Target, a DnaJ domain-containing protein from Myxococcia: MSRKKSAYEVLGIASGADDAEIRQAYRRLAGRAHPDRHDADADASADAHERFLEIKAAYEVLIDPVRRTAHDEDPEGVLAAEQYRERRRAQIRRRRNRLRKLYDDRT

Starting nanobody, numbered sequentially along the chain: QVQLQESGGGLVEAGGSLRLSCLGSGLADGIFLNGWFRQAPGKEREFVASISKGSGYTNYADSVKGRFTISRDNAKNTVYLQMSSLKPEDTAVYYCAGYDFDFGTVWGQGTQVTVSS

Computed backbone of the complex, before any changes:
């Protein structure tokens, strides 16, 4: 049986956490997971990037009262939707940055 | 297209009451109409109240506790905000909000509430 993960579990905090606890957990976890804090190893950097996106999605869900209310009714569904949007935004940013570098190198 | 439509705003004297309504239309499966926010001129939008769809659990900003009541009618896909003991500080545009799995947080157009002293 698969275990369903909530945004609280991703941040390692209790379901009754207040905004201060949520922000503190995010700062600690995002700092550890940030890609700039890992070796140039591509595998380690990719894993760190995925953890950062997961942590960010959980934070965005819990710090917004609308999203938190929806999440508390359907934790897996809402968290998955937010994680998908975070991954897509990151993918678009990477593609844009790569294209900009290729354009700049032409000149 | 998901749309949220607020109604019930207006001009009211201090101490008076208003009831705001928020009707959702064009909803895809999984949208939750679940909150009210407000924005006064020159200020950031702030949380007012939320209500869970299933359990009906409510949450309120400290500034409105005891004066405002959020409720929902799931059969009508409508969320309400009963405002009582209104103060000039409650003057703002009131927005309802919902969550959609495809679009995230969805906002209504807003309804103006003006409380005269």
């Amino acid at each position: 049986m698969s275990r369903k993960k909530s945004a609280y579990e991703v941040l390692g905090i209790a379901s009754g956490a207040d905004d201060a606890e949520i922000r503190q957990a995010y700062r600690r976890l995002a700092g550890r997971a940030h890609p700039d804090r890992h070796d140039a190893d591509a595998d380690a950097s990719a894993d760190a990037h995925e953890r950062f996106l997961e942590i960010k999605a959980a934070y965005e869900v819990l710090i917004d009262p609308v999203r938190r209310t929806a999440h508390d009714e359907d934790p897996e569904g809402v968290l998955a939707a937010e994680q998908y949007r975070e991954r897509r935004r990151a993918q678009i940013r990477r593609r844009r940055n790569r294209l900009r570098k290729l354009y700049d190198d032409r000149t | 297209q998901v749309q949220l439509q607020e109604s019930g705003g207006g001009l009211v004297e201090a101490g008076g009451s208003l009831r705001l309504s928020c009707l959702g239309s064009g909803l895809a499966d999984g949208i939750f109409l679940n909150g009210w926010f407000r924005q006064a001129p020159g200020k950031e939008r702030e949380f007012v109240a939320s209500i869970s769809k299933g359990s009906g659990y409510t949450n309120y900003a400290d500034s409105v506790k005891g004066r405002f009541t959020i409720s929902r009618d799931n059969a009508k896909n409508t969320v309400y905000l009963q405002m009582s003991s209104l103060k000039p500080e409650d003057t703002a545009v009131y927005y309802c909000a919902g969550y959609d799995f495809d679009f995230g947080t969805v906002w209504g157009q807003g309804t103006q509430v003006t409380v005269s002293s």

The structures and binding effects described here may be plausible, but all are computed rather than measured.

## Candidate 1

The starting design is the first incumbent, and it receives p.Gly54Ala, p.Ala97Tyr and p.Tyr99Asn. In CDR2, the Gly54 backbone hydrogen-bonds to target Glu73. In CDR3, Ala97 grazes target Val66, while Tyr99 lies against target Arg67, Ala70 and Val78 and hydrogen-bonds to Glu82 and Arg85.

Together, these substitutions greatly weaken predicted affinity. No reliable bound arrangement emerges. Asparagine is probably too short to replace tyrosine, and a ring at 97 may crowd the interface, but these effects cannot be separated.

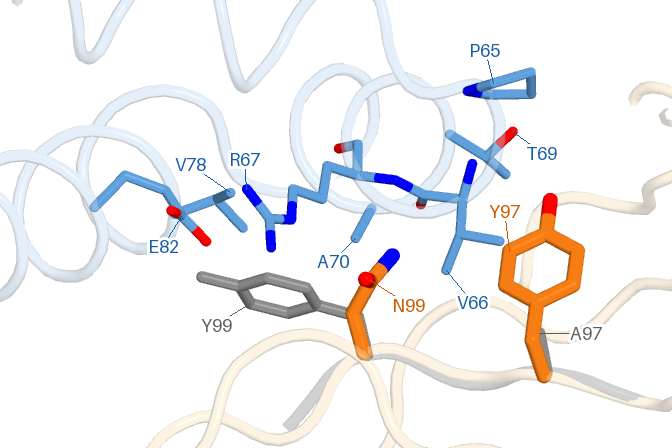
Substitutions p.Tyr99Asn and p.Ala97Tyr are overlaid on the incumbent's pose near target Val66, Arg67 and Ala70, with old side chains gray, new ones orange and target residues blue. These views use one predicted model apiece and draw its polar contacts as dashes; the text goes by what most predictions agree on, which may be fewer bonds.

## Candidate 2

The single substitution p.Tyr57Arg replaces a CDR2 tyrosine that has no lasting contact with the target.

Predicted binding by this variant surpasses that of the incumbent, and Arg57 is carried forward. It rests against target Glu73 and forms a salt bridge with it, a plausible source of the gain. Other contacts shift too: binder Phe32 now reaches target Glu73 and Asp74, and binder Trp107 meets target Val66, while binder Gly54 and Tyr99 lose their hydrogen bonds to target Glu73 and Glu82, respectively.

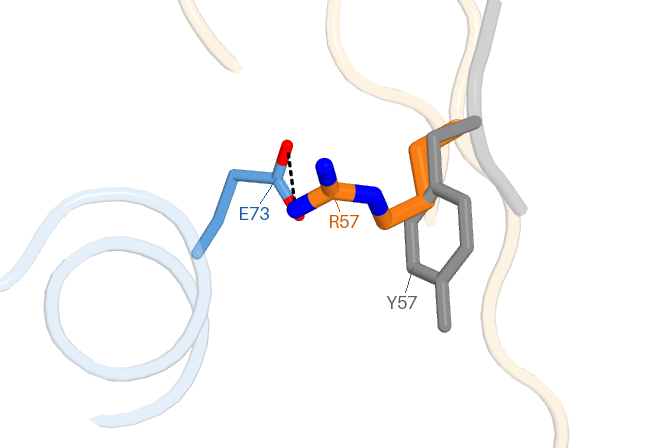
Substitution p.Tyr57Arg appears beside target Glu73, with the old binder overlaid on the new pose.

## Candidate 3

This candidate pairs p.Phe32Ile with p.Gly104Ile. Phe32, in CDR1, covers target Ala70, Glu73 and Asp74, and Gly104, in CDR3, only brushes target Arg85.

Modelled binding with the pair worsens sharply, and the nanobody cannot be placed with confidence. A branched side chain may be a poor substitute for the flat ring at 32, or CDR3 may need glycine's flexibility at 104.

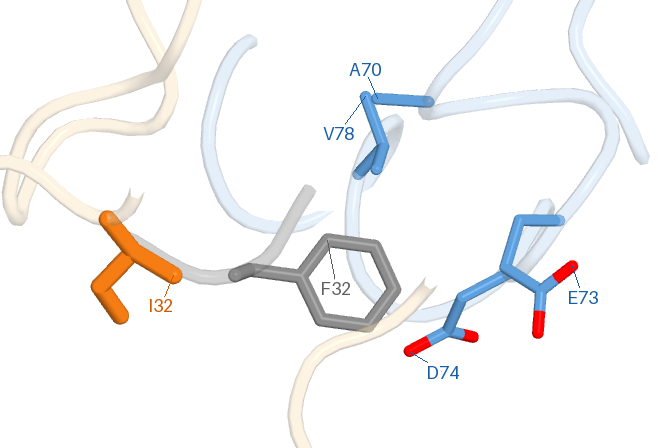
Substitution p.Phe32Ile is overlaid on the incumbent's pose near target Ala70, Glu73 and Asp74.

## Candidate 4

Next come p.Asp29Leu and p.Phe101Pro. Asp29, in CDR1, makes no persistent contact. Phe101, in CDR3, sits on target Gly77, Val78 and Ala81, and its backbone hydrogen-bonds to Arg85.

With both in place, the binder is predicted to underperform the incumbent. Leu29 stays off the target. Pro101 keeps the backbone bond and the contact with target Ala81 but loses Gly77 and Val78, and binder Phe32 and Ser52 slip off target Glu73. The likely cost is the missing ring, since a helical glycine leaves a shallow patch that an aromatic side chain covers well.

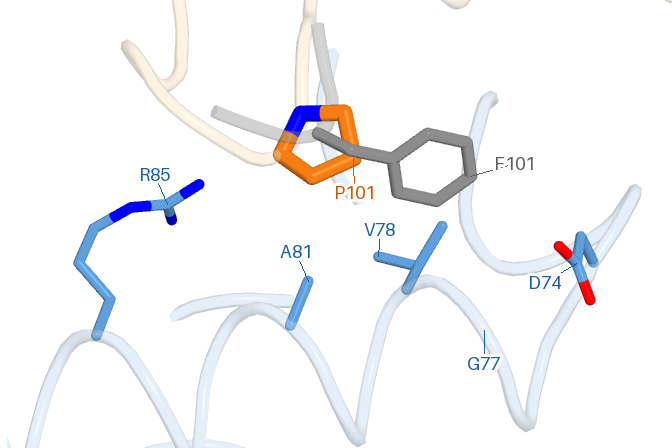
Substitution p.Phe101Pro is shown with target Gly77, Val78, Ala81 and Arg85.

## Candidate 5

Here p.Arg57Ser accompanies p.Phe101Tyr. Binder Arg57 supplies the salt bridge to target Glu73, and binder Phe101 covers the target patch around Gly77.

These substitutions leave predicted affinity about where it is, so the incumbent stays. Ser57 makes no stable contact, while Tyr101 still covers target Gly77 and Val78 and adds a hydrogen bond to Asp74. That bond may offset the lost salt bridge, although neither substitution is tested alone.

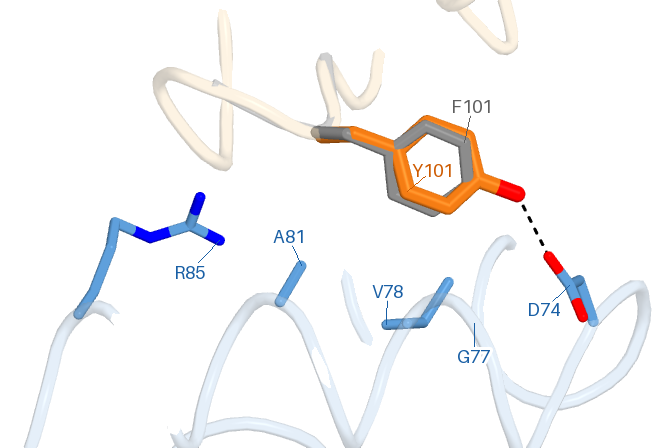
Substitution p.Phe101Tyr is shown with target Asp74, Gly77 and Val78.

## Candidate 6

The substitution p.Tyr99Phe removes only a hydroxyl. In the incumbent, Tyr99 lies against target Arg67, Ala70 and Val78 and hydrogen-bonds to Arg85.

Computed binding by this variant trails far behind that of the incumbent. Phe99 keeps the same packing partners, but the bond to target Arg85 disappears. Because nothing else is substituted, this is good evidence that the hydroxyl matters and the ring alone is insufficient.

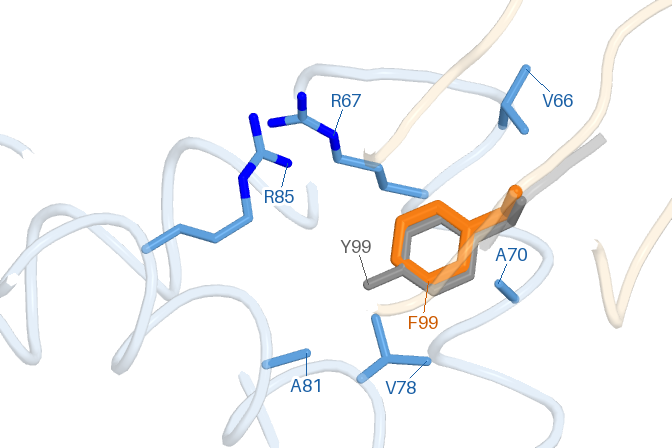
Substitution p.Tyr99Phe is shown among target Arg67, Ala70, Val78 and Arg85.

## Candidate 7

Now p.Tyr99Phe is combined with p.Arg57Gly. The original side chains provide the hydrogen bond to target Arg85 and the salt bridge to target Glu73, respectively.

Predicted binding worsens greatly, and no dependable pose is found. Losing the hydroxyl could account for much of this, and removing a second polar anchor may further unsettle the complex.

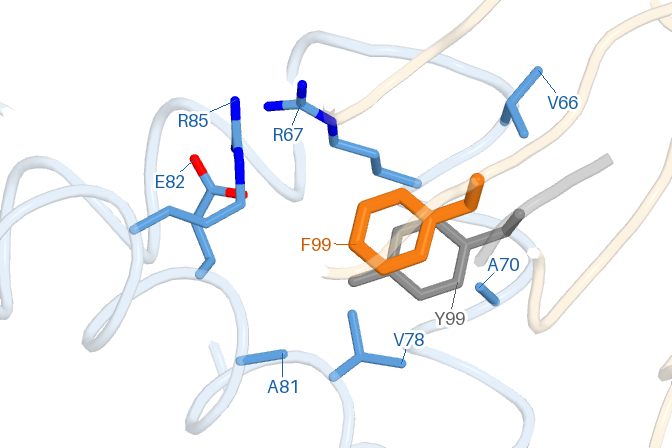
Substitution p.Tyr99Phe is shown near target Arg67, Glu82 and Arg85.

## Candidate 8

CDR2 receives p.Ser50Thr, p.Ser52Gly and p.Ser55Thr. Binder Ser50 skims target Thr69, while binder Ser52 leans on target Glu73 and binder Ser55 hydrogen-bonds to it.

With these in place, the binder is expected to match the incumbent, and none is kept. Thr50 contacts target Pro65 and hydrogen-bonds to Thr69, and binder Thr55 engages target Glu73 more fully. However, Gly52 hardly reaches the target, and binder Phe32 loses target Glu73 and Asp74. Gains and losses seem to cancel.

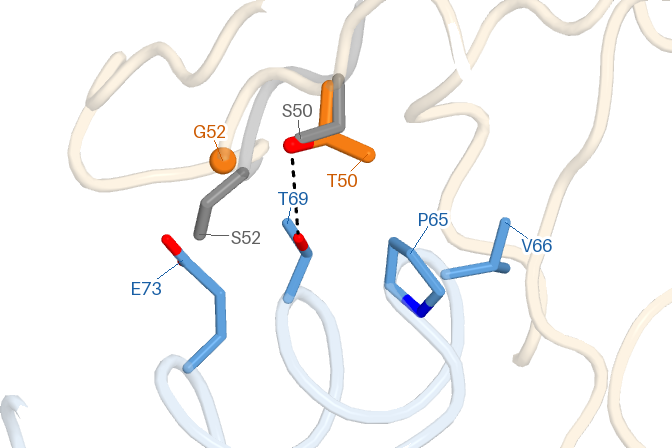
Substitutions p.Ser50Thr and p.Ser52Gly appear near target Pro65, Thr69 and Glu73, with the old binder overlaid on the new pose.

## Candidate 9

This candidate carries p.Ser52Val and p.Asp102Arg. Ser52 rests on target Glu73, and Asp102, in CDR3, has only marginal contact with target Arg85.

The pair improves predicted affinity, and both join the incumbent. Val52 keeps the contact with target Glu73, which gains a hydrogen bond from binder Asn59 and loses one from binder Ser55. Arg102 hydrogen-bonds to target Arg85 through its backbone, so this is no charge pairing. Snugger packing at 52 or a better-seated CDR3 could be responsible.

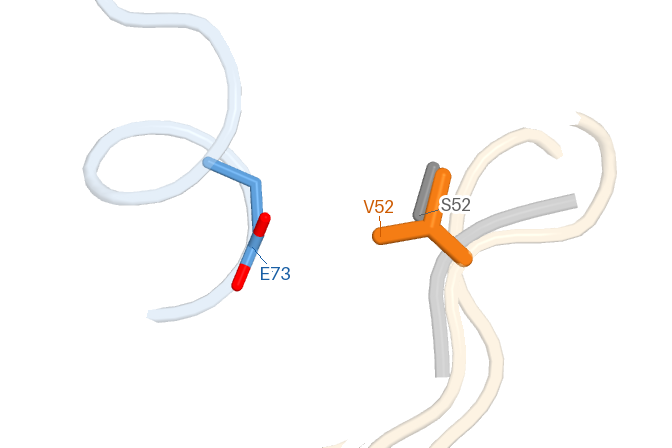
Substitution p.Ser52Val is shown beside target Glu73.

## Candidate 10

The substitutions are p.Ser50Ala, p.Arg57Gly and p.Tyr99Asp. Ser50 grazes target Thr69, and Arg57 pairs with target Glu73. Tyr99, besides its packing, now hydrogen-bonds to both Glu82 and Arg85 of the target.

Predicted binding by this variant falls far short of the incumbent's, with no trustworthy pose. Aspartate at 99 removes the ring and may put negative charge near target Glu82, probably compounding the loss of the salt bridge.

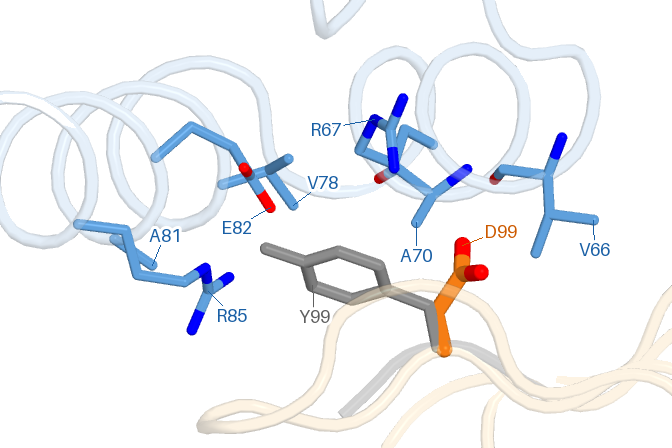
Substitution p.Tyr99Asp is overlaid on the incumbent's pose near target Val78, Glu82 and Arg85.

## Candidate 11

Three CDR3 aromatics change through p.Tyr99Gly, p.Phe101Leu and p.Phe103Lys. Tyr99 and Phe101 both contact target Val78 and bond to Arg85, which binder Phe103 merely brushes.

Computed binding worsens severely, and the complex has no well-defined arrangement. Stripping both rings from around target Val78 plausibly removes the center of the interface.

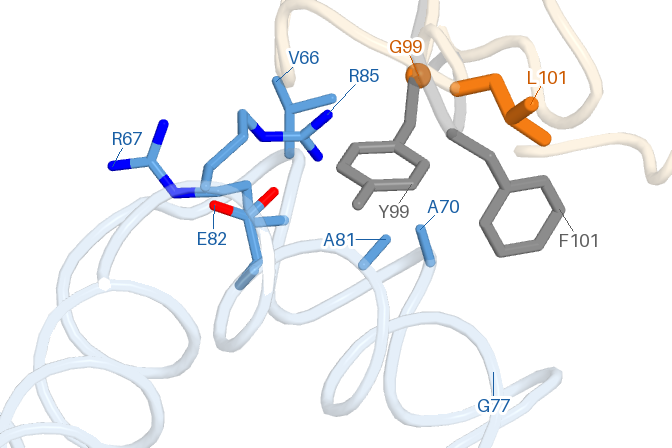
Substitutions p.Phe101Leu and p.Tyr99Gly are overlaid on the incumbent's pose near target Ala70, Gly77 and Arg85.

## Candidate 12

This candidate combines p.Phe32Arg, p.Tyr99Asn and the reversion p.Arg102Asp. Phe32 lies over target Ala70, Glu73 and Asp74. Binder Tyr99 also contacts Ala70 and, like the backbone of binder Arg102, bonds to target Arg85.

With these in place, the binder is predicted to underperform the incumbent by a wide margin. Its placement is uncertain. Arginine at 32 might seem suited to the nearby acidic residues, but any benefit is probably overwhelmed by the loss of both rings.

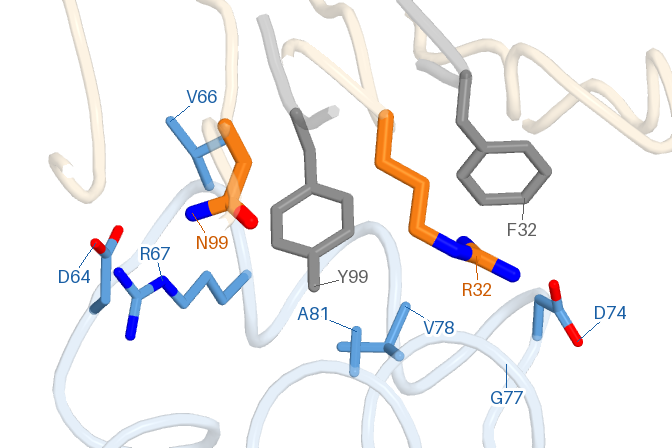
Substitutions p.Tyr99Asn and p.Phe32Arg are shown with target Arg67, Asp74 and Val78.

## Candidate 13

CDR3 receives p.Gly98Ile, p.Phe103Ile and p.Thr105Ser. Gly98 and Phe103 lightly touch target Val66 and Arg85, respectively. Binder Thr105 hydrogen-bonds to target Asp64 and rests on Val66.

The set improves predicted affinity, and all three are carried forward. Both isoleucines remain peripheral. Ser105 hydrogen-bonds to target Asp64 and Arg67, and binder Trp107 gains a bond to that same aspartate. This richer polar network may explain the gain, though the isoleucines could also help by shaping the loop.

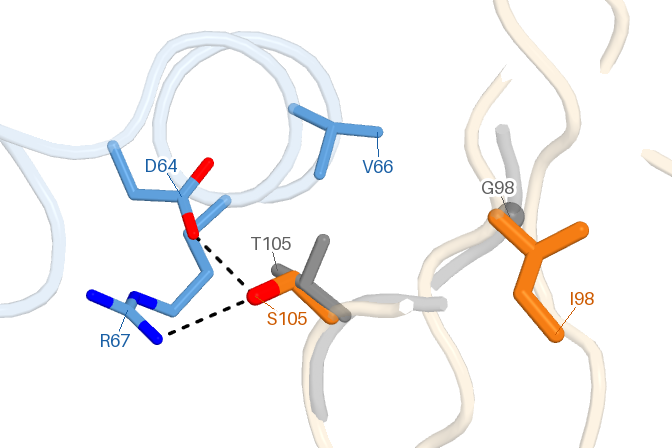
Substitutions p.Thr105Ser and p.Gly98Ile are shown with target Asp64, Val66 and Arg67.

## Candidate 14

Next are p.Ser50Tyr, p.Ile98Leu and p.Tyr99His. Ser50 and Ile98 just reach target Thr69 and Val66, respectively, while binder Tyr99 has its usual packing and its bond to target Arg85.

Modelled binding by this variant lags far behind that of the incumbent, and no convincing pose results. Histidine is aromatic and polar, but probably cannot reach as far as tyrosine's hydroxyl. Added bulk at 50 may also interfere.

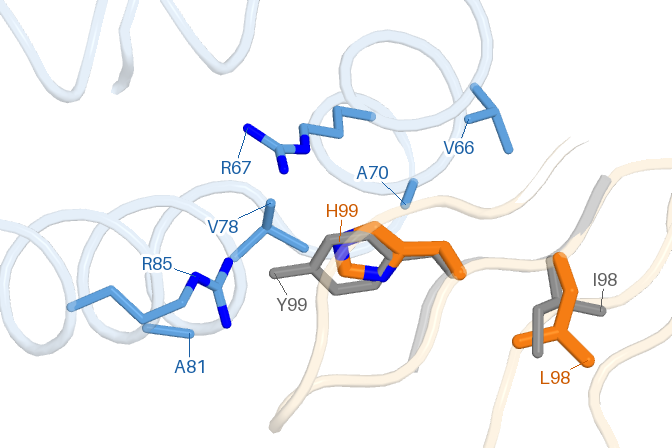
Substitutions p.Tyr99His and p.Ile98Leu are shown with target Val66, Arg67 and Arg85.

## Candidate 15

Here p.Arg57Ser is paired with p.Phe101His. Arg57 forms the salt bridge to target Glu73, and Phe101 covers target Gly77 and Val78.

Predicted binding with the pair holds, and the incumbent is retained. Ser57 loses hold of the target, while His101 preserves the ring's packing and hydrogen-bonds to target Asp74. As in candidate 5, a polar ring may compensate for the missing salt bridge, or that bridge may matter less than it seems.

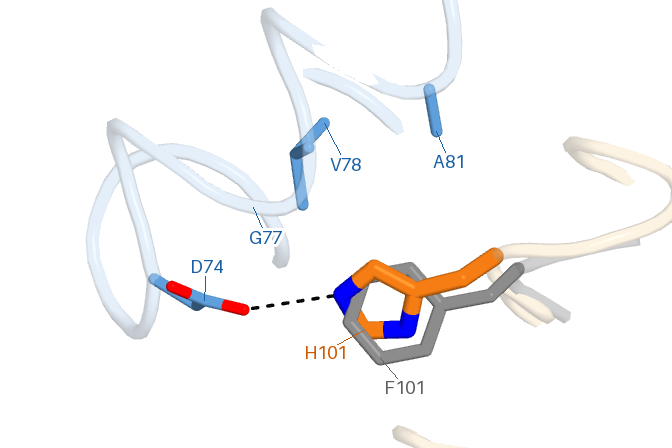
Substitution p.Phe101His is shown with target Asp74, Gly77 and Val78.

## Candidate 16

This candidate carries p.Phe32Tyr, p.Phe101Leu and p.Ser105Arg. Phe32 contacts target Ala70, Glu73 and Asp74; Phe101 covers target Gly77 and Val78; and Ser105 bonds to target Asp64 and Arg67.

With these in place, the binder is predicted to fall far below the incumbent. Tyr32 keeps the same partners, but Leu101 loses target Gly77. Arg105 forms a salt bridge with target Asp64 yet sits close to the target's positive Arg67, and binder Asn59 and Trp107 lose their hydrogen bonds. Charge repulsion and the missing ring at 101 are both plausible causes.

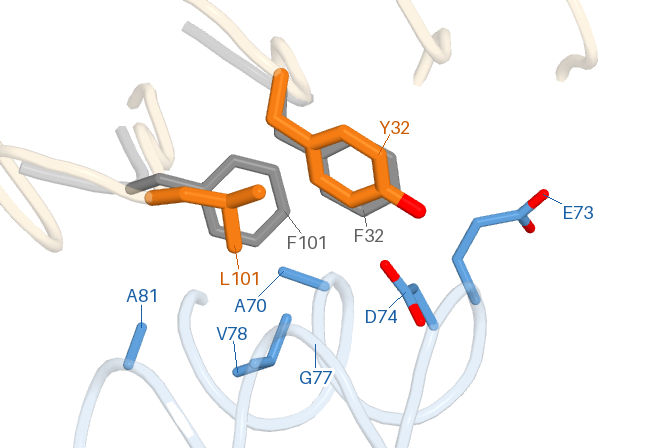
Substitutions p.Phe101Leu and p.Phe32Tyr are shown with target Ala70, Glu73, Gly77 and Val78.

## What the predictions favor

The best design is candidate 13: QVQLQESGGGLVEAGGSLRLSCLGSGLADGIFLNGWFRQAPGKEREFVASIVKGSGRTNYADSVKGRFTISRDNAKNTVYLQMSSLKPEDTAVYYCAIYDFRIGSVWGQGTQVTVSS

It carries p.Ser52Val, p.Tyr57Arg, p.Gly98Ile, p.Asp102Arg, p.Phe103Ile and p.Thr105Ser. It is predicted to bind far better than the starting nanobody, with a confidently modelled interface.

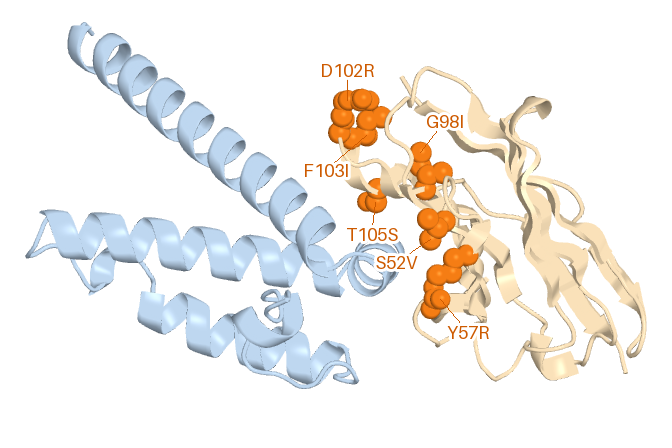
The final complex shows the target in pale blue and the binder in pale orange, with side chains that differ from the start as orange spheres.

Above all, the predictions favor tyrosine at binder position 99, with its ring against target Arg67, Ala70 and Val78 and its hydroxyl available to Arg85. Every candidate that replaces it fares far worse. They also favor a ring at 101 over target Gly77 and Val78, where phenylalanine, tyrosine and histidine all appear to fit. A ring at 32 seems useful too, though it is never tested alone.

Around this aromatic core, target Glu73 is well served by binder Arg57, with Val52 and Asn59 alongside. Target Asp64 and Arg67 suit a small hydroxyl side chain at 105 that can bond to both, while framework Phe37 and Trp107 cover target Pro65 and Val66.

The changes to avoid, on these predictions, are any replacement of Tyr99 and, less certainly, nonaromatic side chains at 32 or 101 and a long, positively charged side chain at 105.